# Designing an antibody against the mannitol-specific enzyme IIA

The target was the mannitol-specific phosphotransferase enzyme IIA component from Bacillota, a phosphate carrier in sugar uptake. Its site combined loops with neighboring helices and presented both nonpolar and charged side chains.

Target sequence: MPFIQTEMIRLNQTFNTTAEAINAAGEVLHAAGCVSPAYIEAMHERQALSSVYIGNQVAIPHGTEEAKSAVQKTGISIIQVPEGVDFGGKTAKLVIGIAGVNDEHLELLSQIAVICSDEDNVERLVRAETKEEILSLFMEEVA

Starting antibody Fv: VH: QVQLLESGAVLARPGTSVKISCKASGFTFTGQETHWVKQRPGQGLEWIGGNGGGYGKPMYDPKFQGRVTITADTSTSTVFMELSSLRSEDTAVYYCARELIDIVFYWGQGTLVTVSS VL: DIQMTQSPSSLSASVGDRVTITCKASQDIFVALSWYQQKPEKAPKSLIYYAGFRADGVPSRFSGSGSGTDYTLTISSLQPEDFATYYCLQQSSKLLTFGGGTKVEIK

Predicted structure:
Amino acid sequence: MPFIQTEMIRLNQTFNTTAEAINAAGEVLHAAGCVSPAYIEAMHERQALSSVYIGNQVAIPHGTEEAKSAVQKTGISIIQVPEGVDFGGKTAKLVIGIAGVNDEHLELLSQIAVICSDEDNVERLVRAETKEEILSLFMEEVA
Amino acid sequence: QVQLLESGAVLARPGTSVKISCKASGFTFTGQETHWVKQRPGQGLEWIGGNGGGYGKPMYDPKFQGRVTITADTSTSTVFMELSSLRSEDTAVYYCARELIDIVFYWGQGTLVTVSS
Amino acid sequence: DIQMTQSPSSLSASVGDRVTITCKASQDIFVALSWYQQKPEKAPKSLIYYAGFRADGVPSRFSGSGSGTDYTLTISSLQPEDFATYYCLQQSSKLLTFGGGTKVEIK
Repeated sequence: MPFIQTEMIRLNQTFNTTAEAINAAGEVLHAAGCVSPAYIEAMHERQALSSVYIGNQVAIPHGTEEAKSAVQKTGISIIQVPEGVDFGGKTAKLVIGIAGVNDEHLELLSQIAVICSDEDNVERLVRAETKEEILSLFMEEVA
Repeated sequence: QVQLLESGAVLARPGTSVKISCKASGFTFTGQETHWVKQRPGQGLEWIGGNGGGYGKPMYDPKFQGRVTITADTSTSTVFMELSSLRSEDTAVYYCARELIDIVFYWGQGTLVTVSS
Repeated sequence: DIQMTQSPSSLSASVGDRVTITCKASQDIFVALSWYQQKPEKAPKSLIYYAGFRADGVPSRFSGSGSGTDYTLTISSLQPEDFATYYCLQQSSKLLTFGGGTKVEIK
């Protein structure tokens, strides 16, 4: 199932705050028809409960459990932030928004974790110069 | 700095109840789930249940269903576990653990409960 | 209810050895698997989460891998402080399940 298309990828972004990065990740999902605006609010609520930083300079903004009704279809957004952005005291250089219906949320998370638990993969994603490079690396593990 | 501080050791008789506490500091208390884990002397870790955080209902392992109640007092950042109808096999260390990043546990120091006739 | 089968239940090893511990789940757990280290009379300590991420302060000799039903903890070069009991935990279900534990002893 193609959860990722080049339209879901933003290269070389810069953010001053965690909130800006979350908004960017959520707006990509919204523009693609994956979520309603209420899901973006839920992504902020989720970060406030505990950081959505997962490790290895990666953050995974996603909504609270109560926000399931705000997800219309499954998708991820991939925001490349080479200079980094704060997520609860940790620096993220890759911000991956997640919205999934039913079990697809868990499947997306597992695929992202497999890719991103390898520090070399994260470095390749952060250094990628084209959306196609990012997509290719994810299609090796996500597809 | 995240800390989970459990209440002191308990000596109890069979058939009675015990209520132990787990006080959290250093992070937002609401919204995150607190779990209780049993470890008998020389044995492995056994999940008892969780409080469901601020949004869900408590869930319990079927082995403890009906004897355990997990509650929380948000004003004191404290989670409690009450275990009733105590038996000798309830002699164990009881850990509270708190989820970070949806999956990572941060652990209390453990509470020894001794049930002896 | 998801069963977790951890093996071996114990092993003897020398300082410098490579140690491998496995956990097998009765169904796909979507990498919702953590590894914990416990020393005698101490609370467990987080080592690995989401199958492959090291918790803060965990030495790089600890690594985790796996997906689906099969998961592995590896200690690349065992150190004196690594003699302990190791547990996996699945959190894919609302009913959580620990593996049975692996005691790593000095040879």

All structures and binding effects described here came from computation rather than experiment. Numbering ran sequentially along each chain, without an antibody scheme. Each step mutated the template, meaning the best design so far.

## Light-chain CDR2 and the heavy-chain loops

Step 1 introduced light-chain F53Y, where phenylalanine had nestled against target I54, G55, N56, A113, C116 and S117. The mutation was predicted to be severely damaging. The antibody could not be placed reliably, suggesting that this niche poorly accommodated an added hydroxyl.

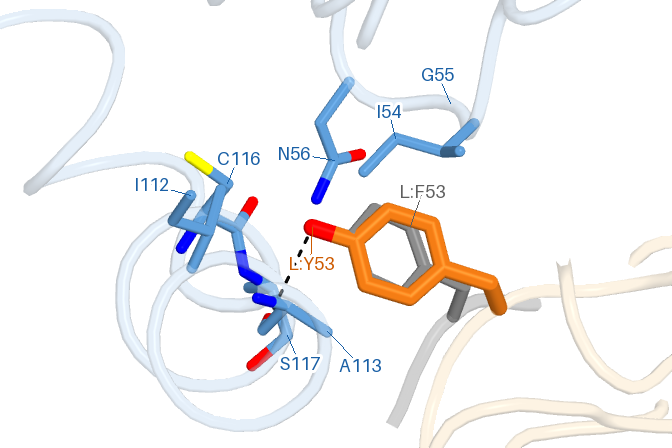
Light-chain F53Y is shown with the old side chain gray, the new one orange, and target residues including I54 and C116 blue. In every panel, a dashed line is a polar contact in that particular model; the text counts only contacts that most of the models share.

Step 2 combined heavy-chain Y55N and D102E. The tyrosine had rested against target E66, while the aspartate lacked a steady partner. The pair was predicted to strengthen binding and became the template. Heavy-chain N55 only grazed E66, but E102 formed a salt bridge with target R46. Glutamate's extra methylene plausibly supplied the reach, although neither mutation was tested alone.

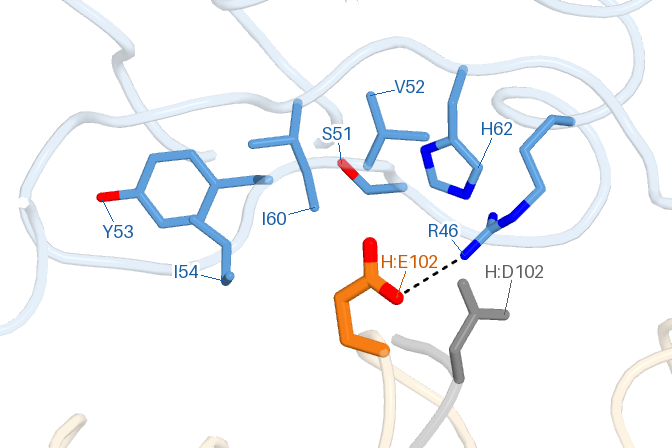
Heavy-chain D102E appears with target R46, Y53 and H62.

## The light-chain face around target I54 and S110

Step 3 paired light-chain V31I and Y49N. The valine had touched target S110, and the framework tyrosine had lain against target I54, hydrogen-bonding to its backbone. The variant came out far behind in the prediction, without a dependable binding geometry. Asparagine was probably too short to replace tyrosine, though isoleucine might also have crowded the helix.

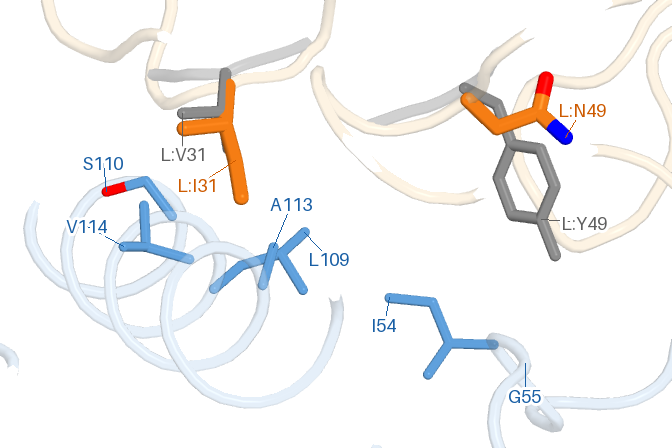
Light-chain V31I and Y49N are overlaid on the template's pose near target I54 and S110.

Step 4 combined light-chain Y49N and Y50F. Both tyrosines had contacted target I54, and Y50 also met target L109. Much weaker binding was predicted. No trustworthy arrangement emerged, perhaps because neighboring supports for I54 changed together.

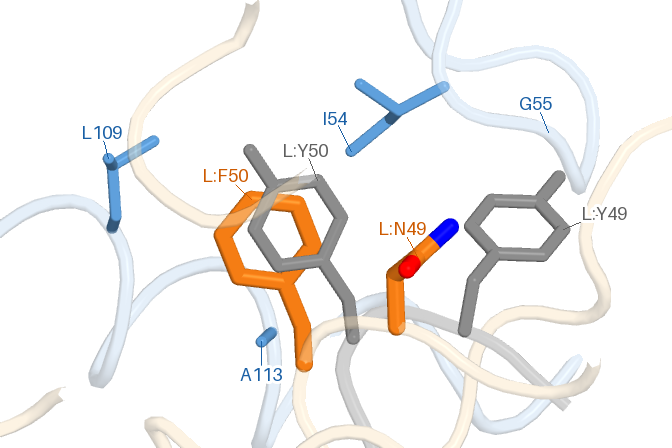
Light-chain Y49N and Y50F appear beside target I54 and L109.

In step 5, light-chain Y50M replaced the ring against target I54 and L109, and light-chain D56W replaced the salt-bridge partner of target K90. The pair was computed to be strongly unfavorable. Placement became uncertain, and losing either the flat ring or the charge could have been responsible.

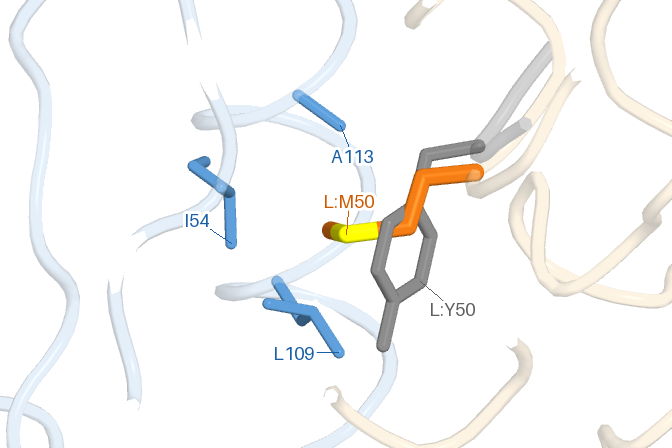
Light-chain Y50M is drawn with target I54, L109 and A113.

Step 6 made light-chain V31Y and S92E, where valine had met target S110 and serine had brushed target L106. These were predicted to weaken binding greatly. New contacts could not be assigned, but tyrosine may have been too bulky, or glutamate unwelcome near target E107.

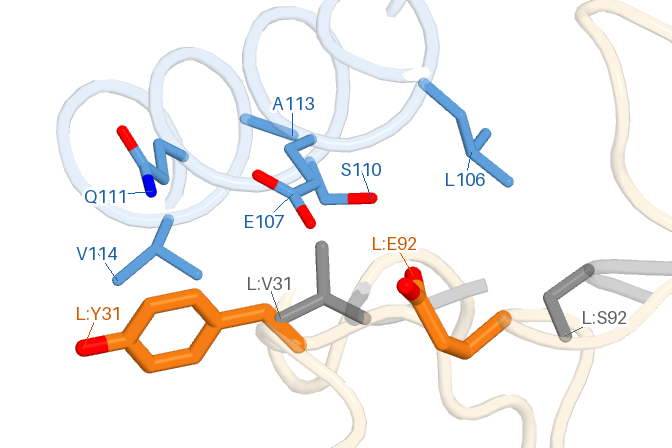
Light-chain V31Y and S92E appear with target L106, E107 and S110.

Step 7 joined heavy-chain G54H, at a position without steady contact, to light-chain F53T, in the niche between target I54 and C116. The result was predicted to be very damaging. The complex was poorly defined, plausibly because threonine could not fill the ring's space, though histidine's effect remained unknown.

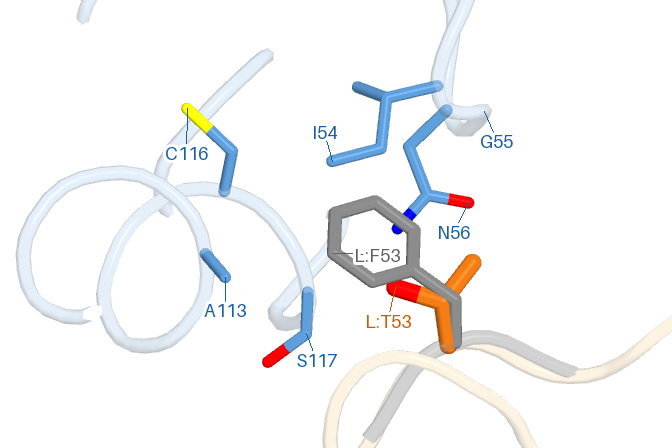
Light-chain F53T is overlaid on the template's pose near target I54 and C116.

## Heavy-chain CDR3 beside target S50

Step 8 made heavy-chain I101G, removing a side chain that had only skimmed target Y53. This design was predicted to bind more tightly and became the template. The glycine backbone hydrogen-bonded to target S50, suggesting that less bulk or greater backbone freedom let the loop approach.

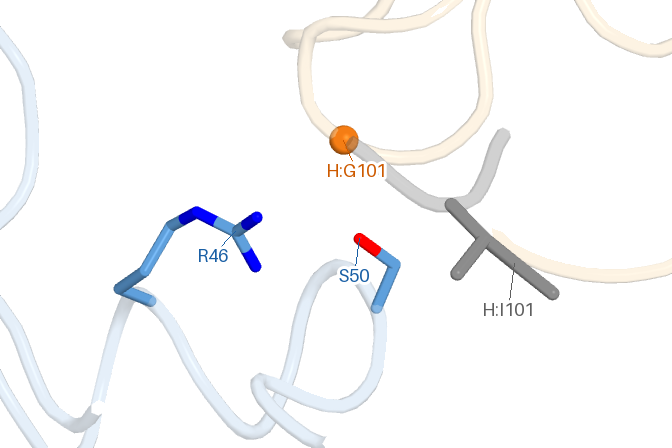
Heavy-chain I101G appears near target R46 and S50, with the old binder overlaid on the new pose.

## The light-chain aromatic residues

Step 9 combined light-chain F53P and S92G. The phenylalanine had spanned the target's I54 loop and C116 helix, while the serine had no lasting contact. The prediction put this variant far behind. Its orientation was unresolved; proline removed the ring and restricted the backbone, a likely but unisolated cause.

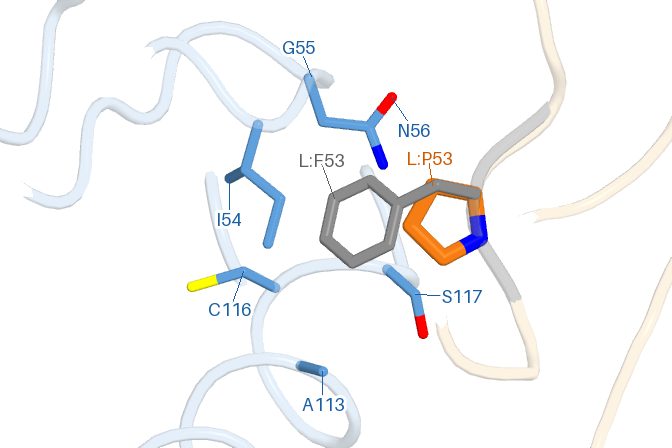
Light-chain F53P is overlaid on the template's pose beside target I54, A113 and C116.

Step 10 tested light-chain F30L, where the ring had leaned on target L106 and E107. It was predicted to be tolerated, with essentially unchanged binding, and the template kept phenylalanine. Leucine touched target L106 and S110, so a nonaromatic hydrophobic side chain apparently sufficed.

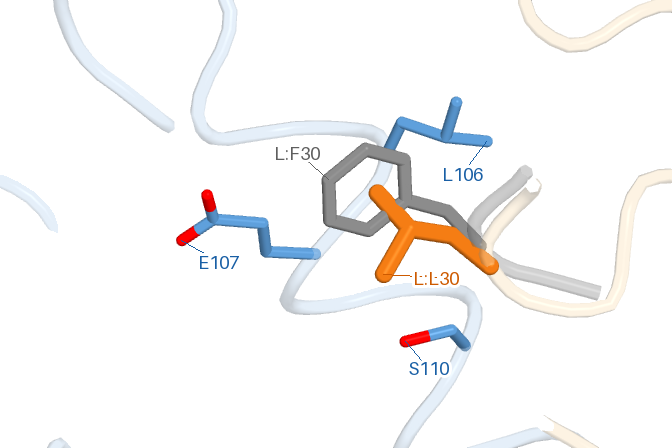
Light-chain F30L is shown with target L106, E107 and S110.

Step 11 brought together light-chain Y49I and F53W, altering the hydrogen-bond partner of target I54 and the ring beside target C116. Binding was predicted to weaken sharply, and no reliable complex formed in the model. Isoleucine lacked the hydroxyl, and tryptophan may have overfilled the niche.

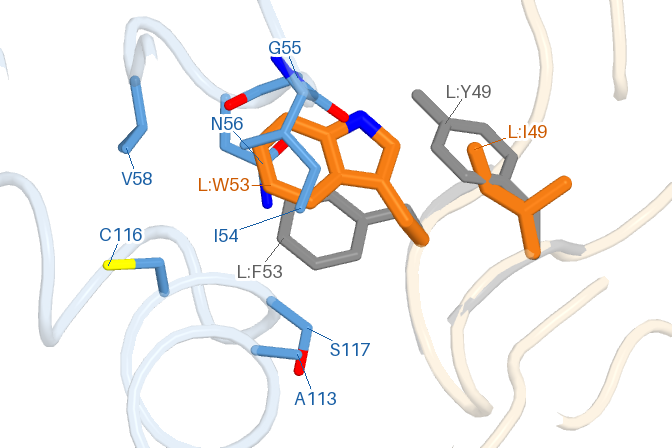
Light-chain Y49I and F53W are overlaid on the template's pose near target I54, N56 and C116.

Step 12 paired light-chain F30L, at the contact with target L106 and E107, with light-chain Y50F, at target I54 and L109. The combination was computed to be unfavorable. Leucine kept L106 and made a backbone hydrogen bond to target S110, while phenylalanine kept L109 but exchanged I54 for target A113. Heavy-chain L100 and I103 gained contacts with target S50 and I54, respectively. Because F30L alone had been neutral, the missing tyrosine hydroxyl was the likelier cause, despite these new contacts.

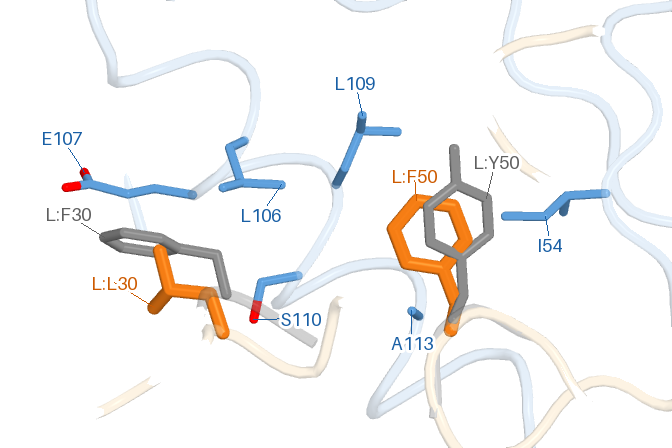
Light-chain F30L and Y50F appear with target I54, L106, L109 and A113.

## Contacts across both chains

Step 13 combined heavy-chain G101D and light-chain Y49S, whose original residues had hydrogen-bonded to target S50 and I54, respectively. The variant was predicted to bind far more weakly. The antibody shifted, and neither replacement held a steady contact, so both losses may have contributed.

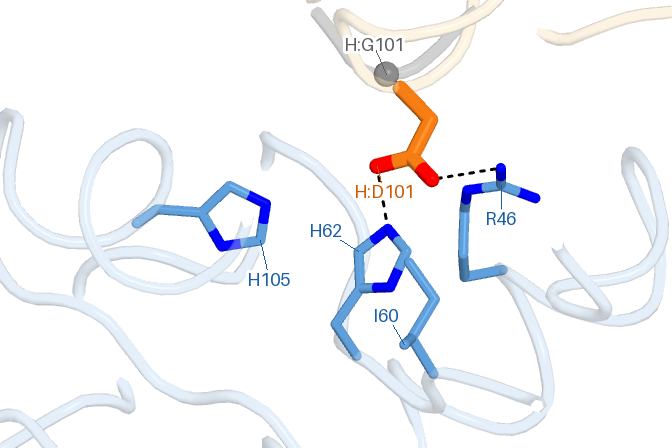
Heavy-chain G101D appears near target R46 and H62, with the old binder overlaid on the new pose.

Step 14 made heavy-chain T30Y and light-chain V31D. The threonine had scarcely reached target L49, and the valine had sat against target S110. Together they were computed to be highly unfavorable. The binding geometry was uncertain, and partly burying aspartate's charge was one possible cost.

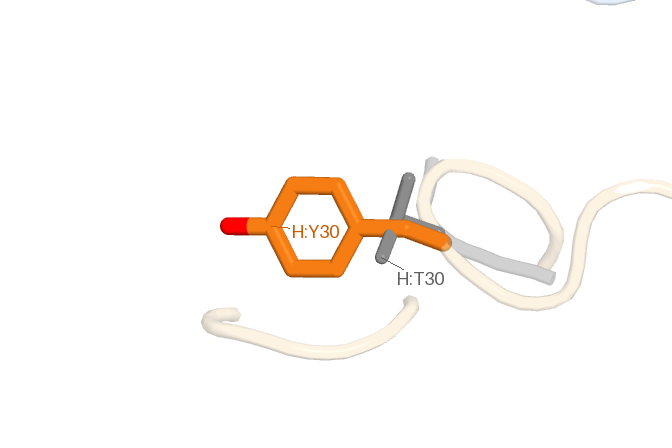
Heavy-chain T30Y is overlaid on the template's pose, with no target residue close enough to draw.

In step 15, heavy-chain E102D shortened the partner of target R46, and light-chain F30S removed the ring against target L106 and E107. This design fell far behind in the prediction and could not be positioned with confidence. Reduced charge reach and lost hydrophobic cover were both plausible reasons.

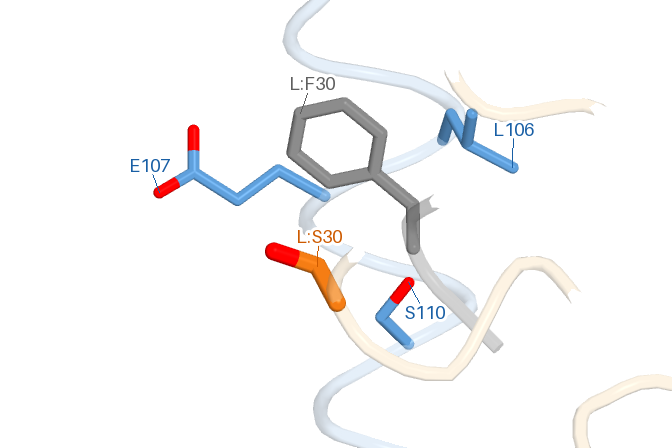
Light-chain F30S is drawn beside target L106, E107 and S110.

Step 16 introduced heavy-chain G53P and L100E at positions lacking steady target contacts. The pair was predicted to be advantageous and became the template. Proline found no steady partner and glutamate only grazed target S50, but heavy-chain Q32 regained a hydrogen bond to S50 seen in the starting design. Direct contacts explained little, so altered loop shape may have mattered.

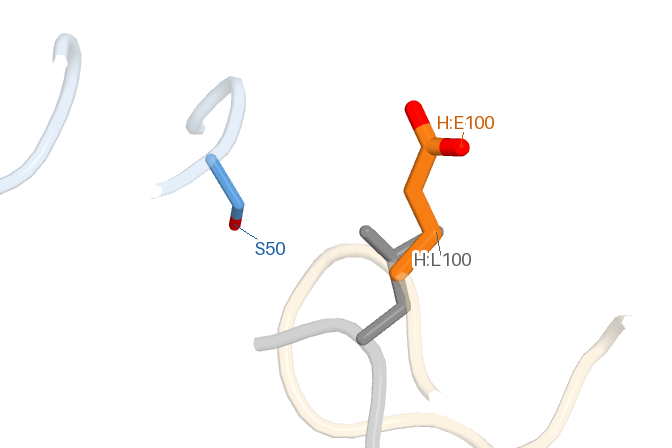
Heavy-chain L100E is shown near target S50.

Step 17 paired heavy-chain G101L with light-chain Y49N, again changing the hydrogen-bond partners of target S50 and I54. It was predicted to be severely damaging. Leucine contacted target V52, I54 and I60, while heavy-chain P53 met target E65, heavy-chain E100 met S50, and heavy-chain E102 hydrogen-bonded to target H62. However, asparagine had no steady contact, and the S50 bonds from heavy-chain Q32 and position 101 disappeared. The new contacts apparently could not offset those losses.

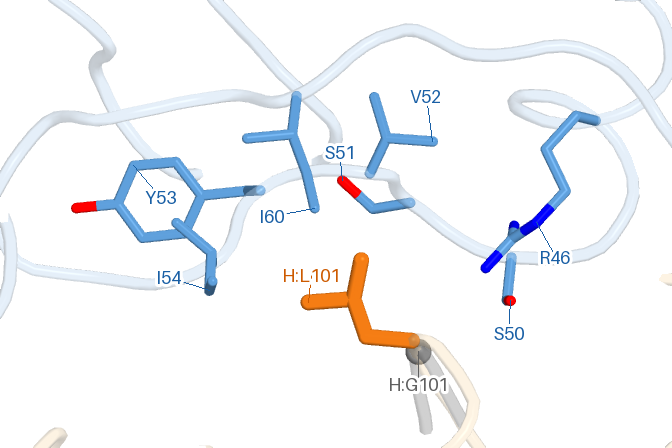
Heavy-chain G101L appears with target S50, V52, I54 and I60.

## The whole interface

The best design was the template from step 16, which came out far ahead of the start in the prediction. It carried heavy-chain G53P, Y55N, L100E, I101G and D102E, with the light chain unchanged.

Final sequence: VH: QVQLLESGAVLARPGTSVKISCKASGFTFTGQETHWVKQRPGQGLEWIGGNGPGNGKPMYDPKFQGRVTITADTSTSTVFMELSSLRSEDTAVYYCAREEGEIVFYWGQGTLVTVSS VL: DIQMTQSPSSLSASVGDRVTITCKASQDIFVALSWYQQKPEKAPKSLIYYAGFRADGVPSRFSGSGSGTDYTLTISSLQPEDFATYYCLQQSSKLLTFGGGTKVEIK

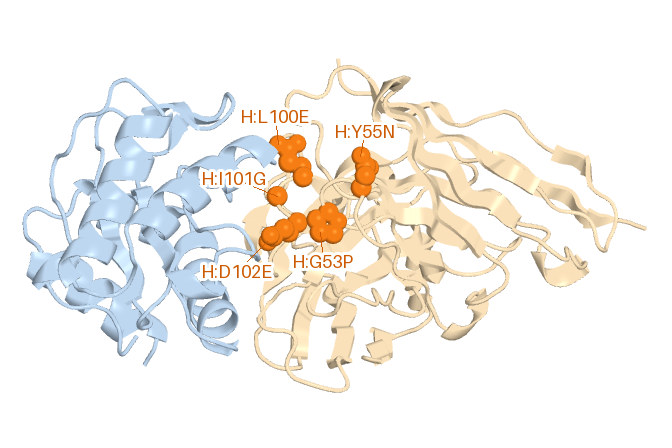
The final complex shows the target pale blue, the binder pale orange, and side chains differing from the start as orange spheres.

The predictions favored light-chain aromatics around target I54: tyrosine at 49 for the backbone hydrogen bond, tyrosine at 50 against target L109, and phenylalanine at 53 between loop and helix. Along that helix, they favored phenylalanine or leucine at light-chain 30 and a compact valine at 31. Light-chain R54 and D56 supplied complementary charges for target E119 and K90.

Around target S50, the favored design used heavy-chain F29 for packing, Q32 for hydrogen bonds and G101 for a close backbone approach, with E102 long enough to reach target R46.

The clearest changes to avoid were adding a hydroxyl at light-chain 53 and, less directly, removing one at light-chain 50. Every replacement of light-chain Y49 or V31, or heavy-chain G101, also lost in the predictions, though always alongside another mutation. Overall, the predictions favored preserving the light-chain face while adjusting reach and flexibility in the heavy-chain loops.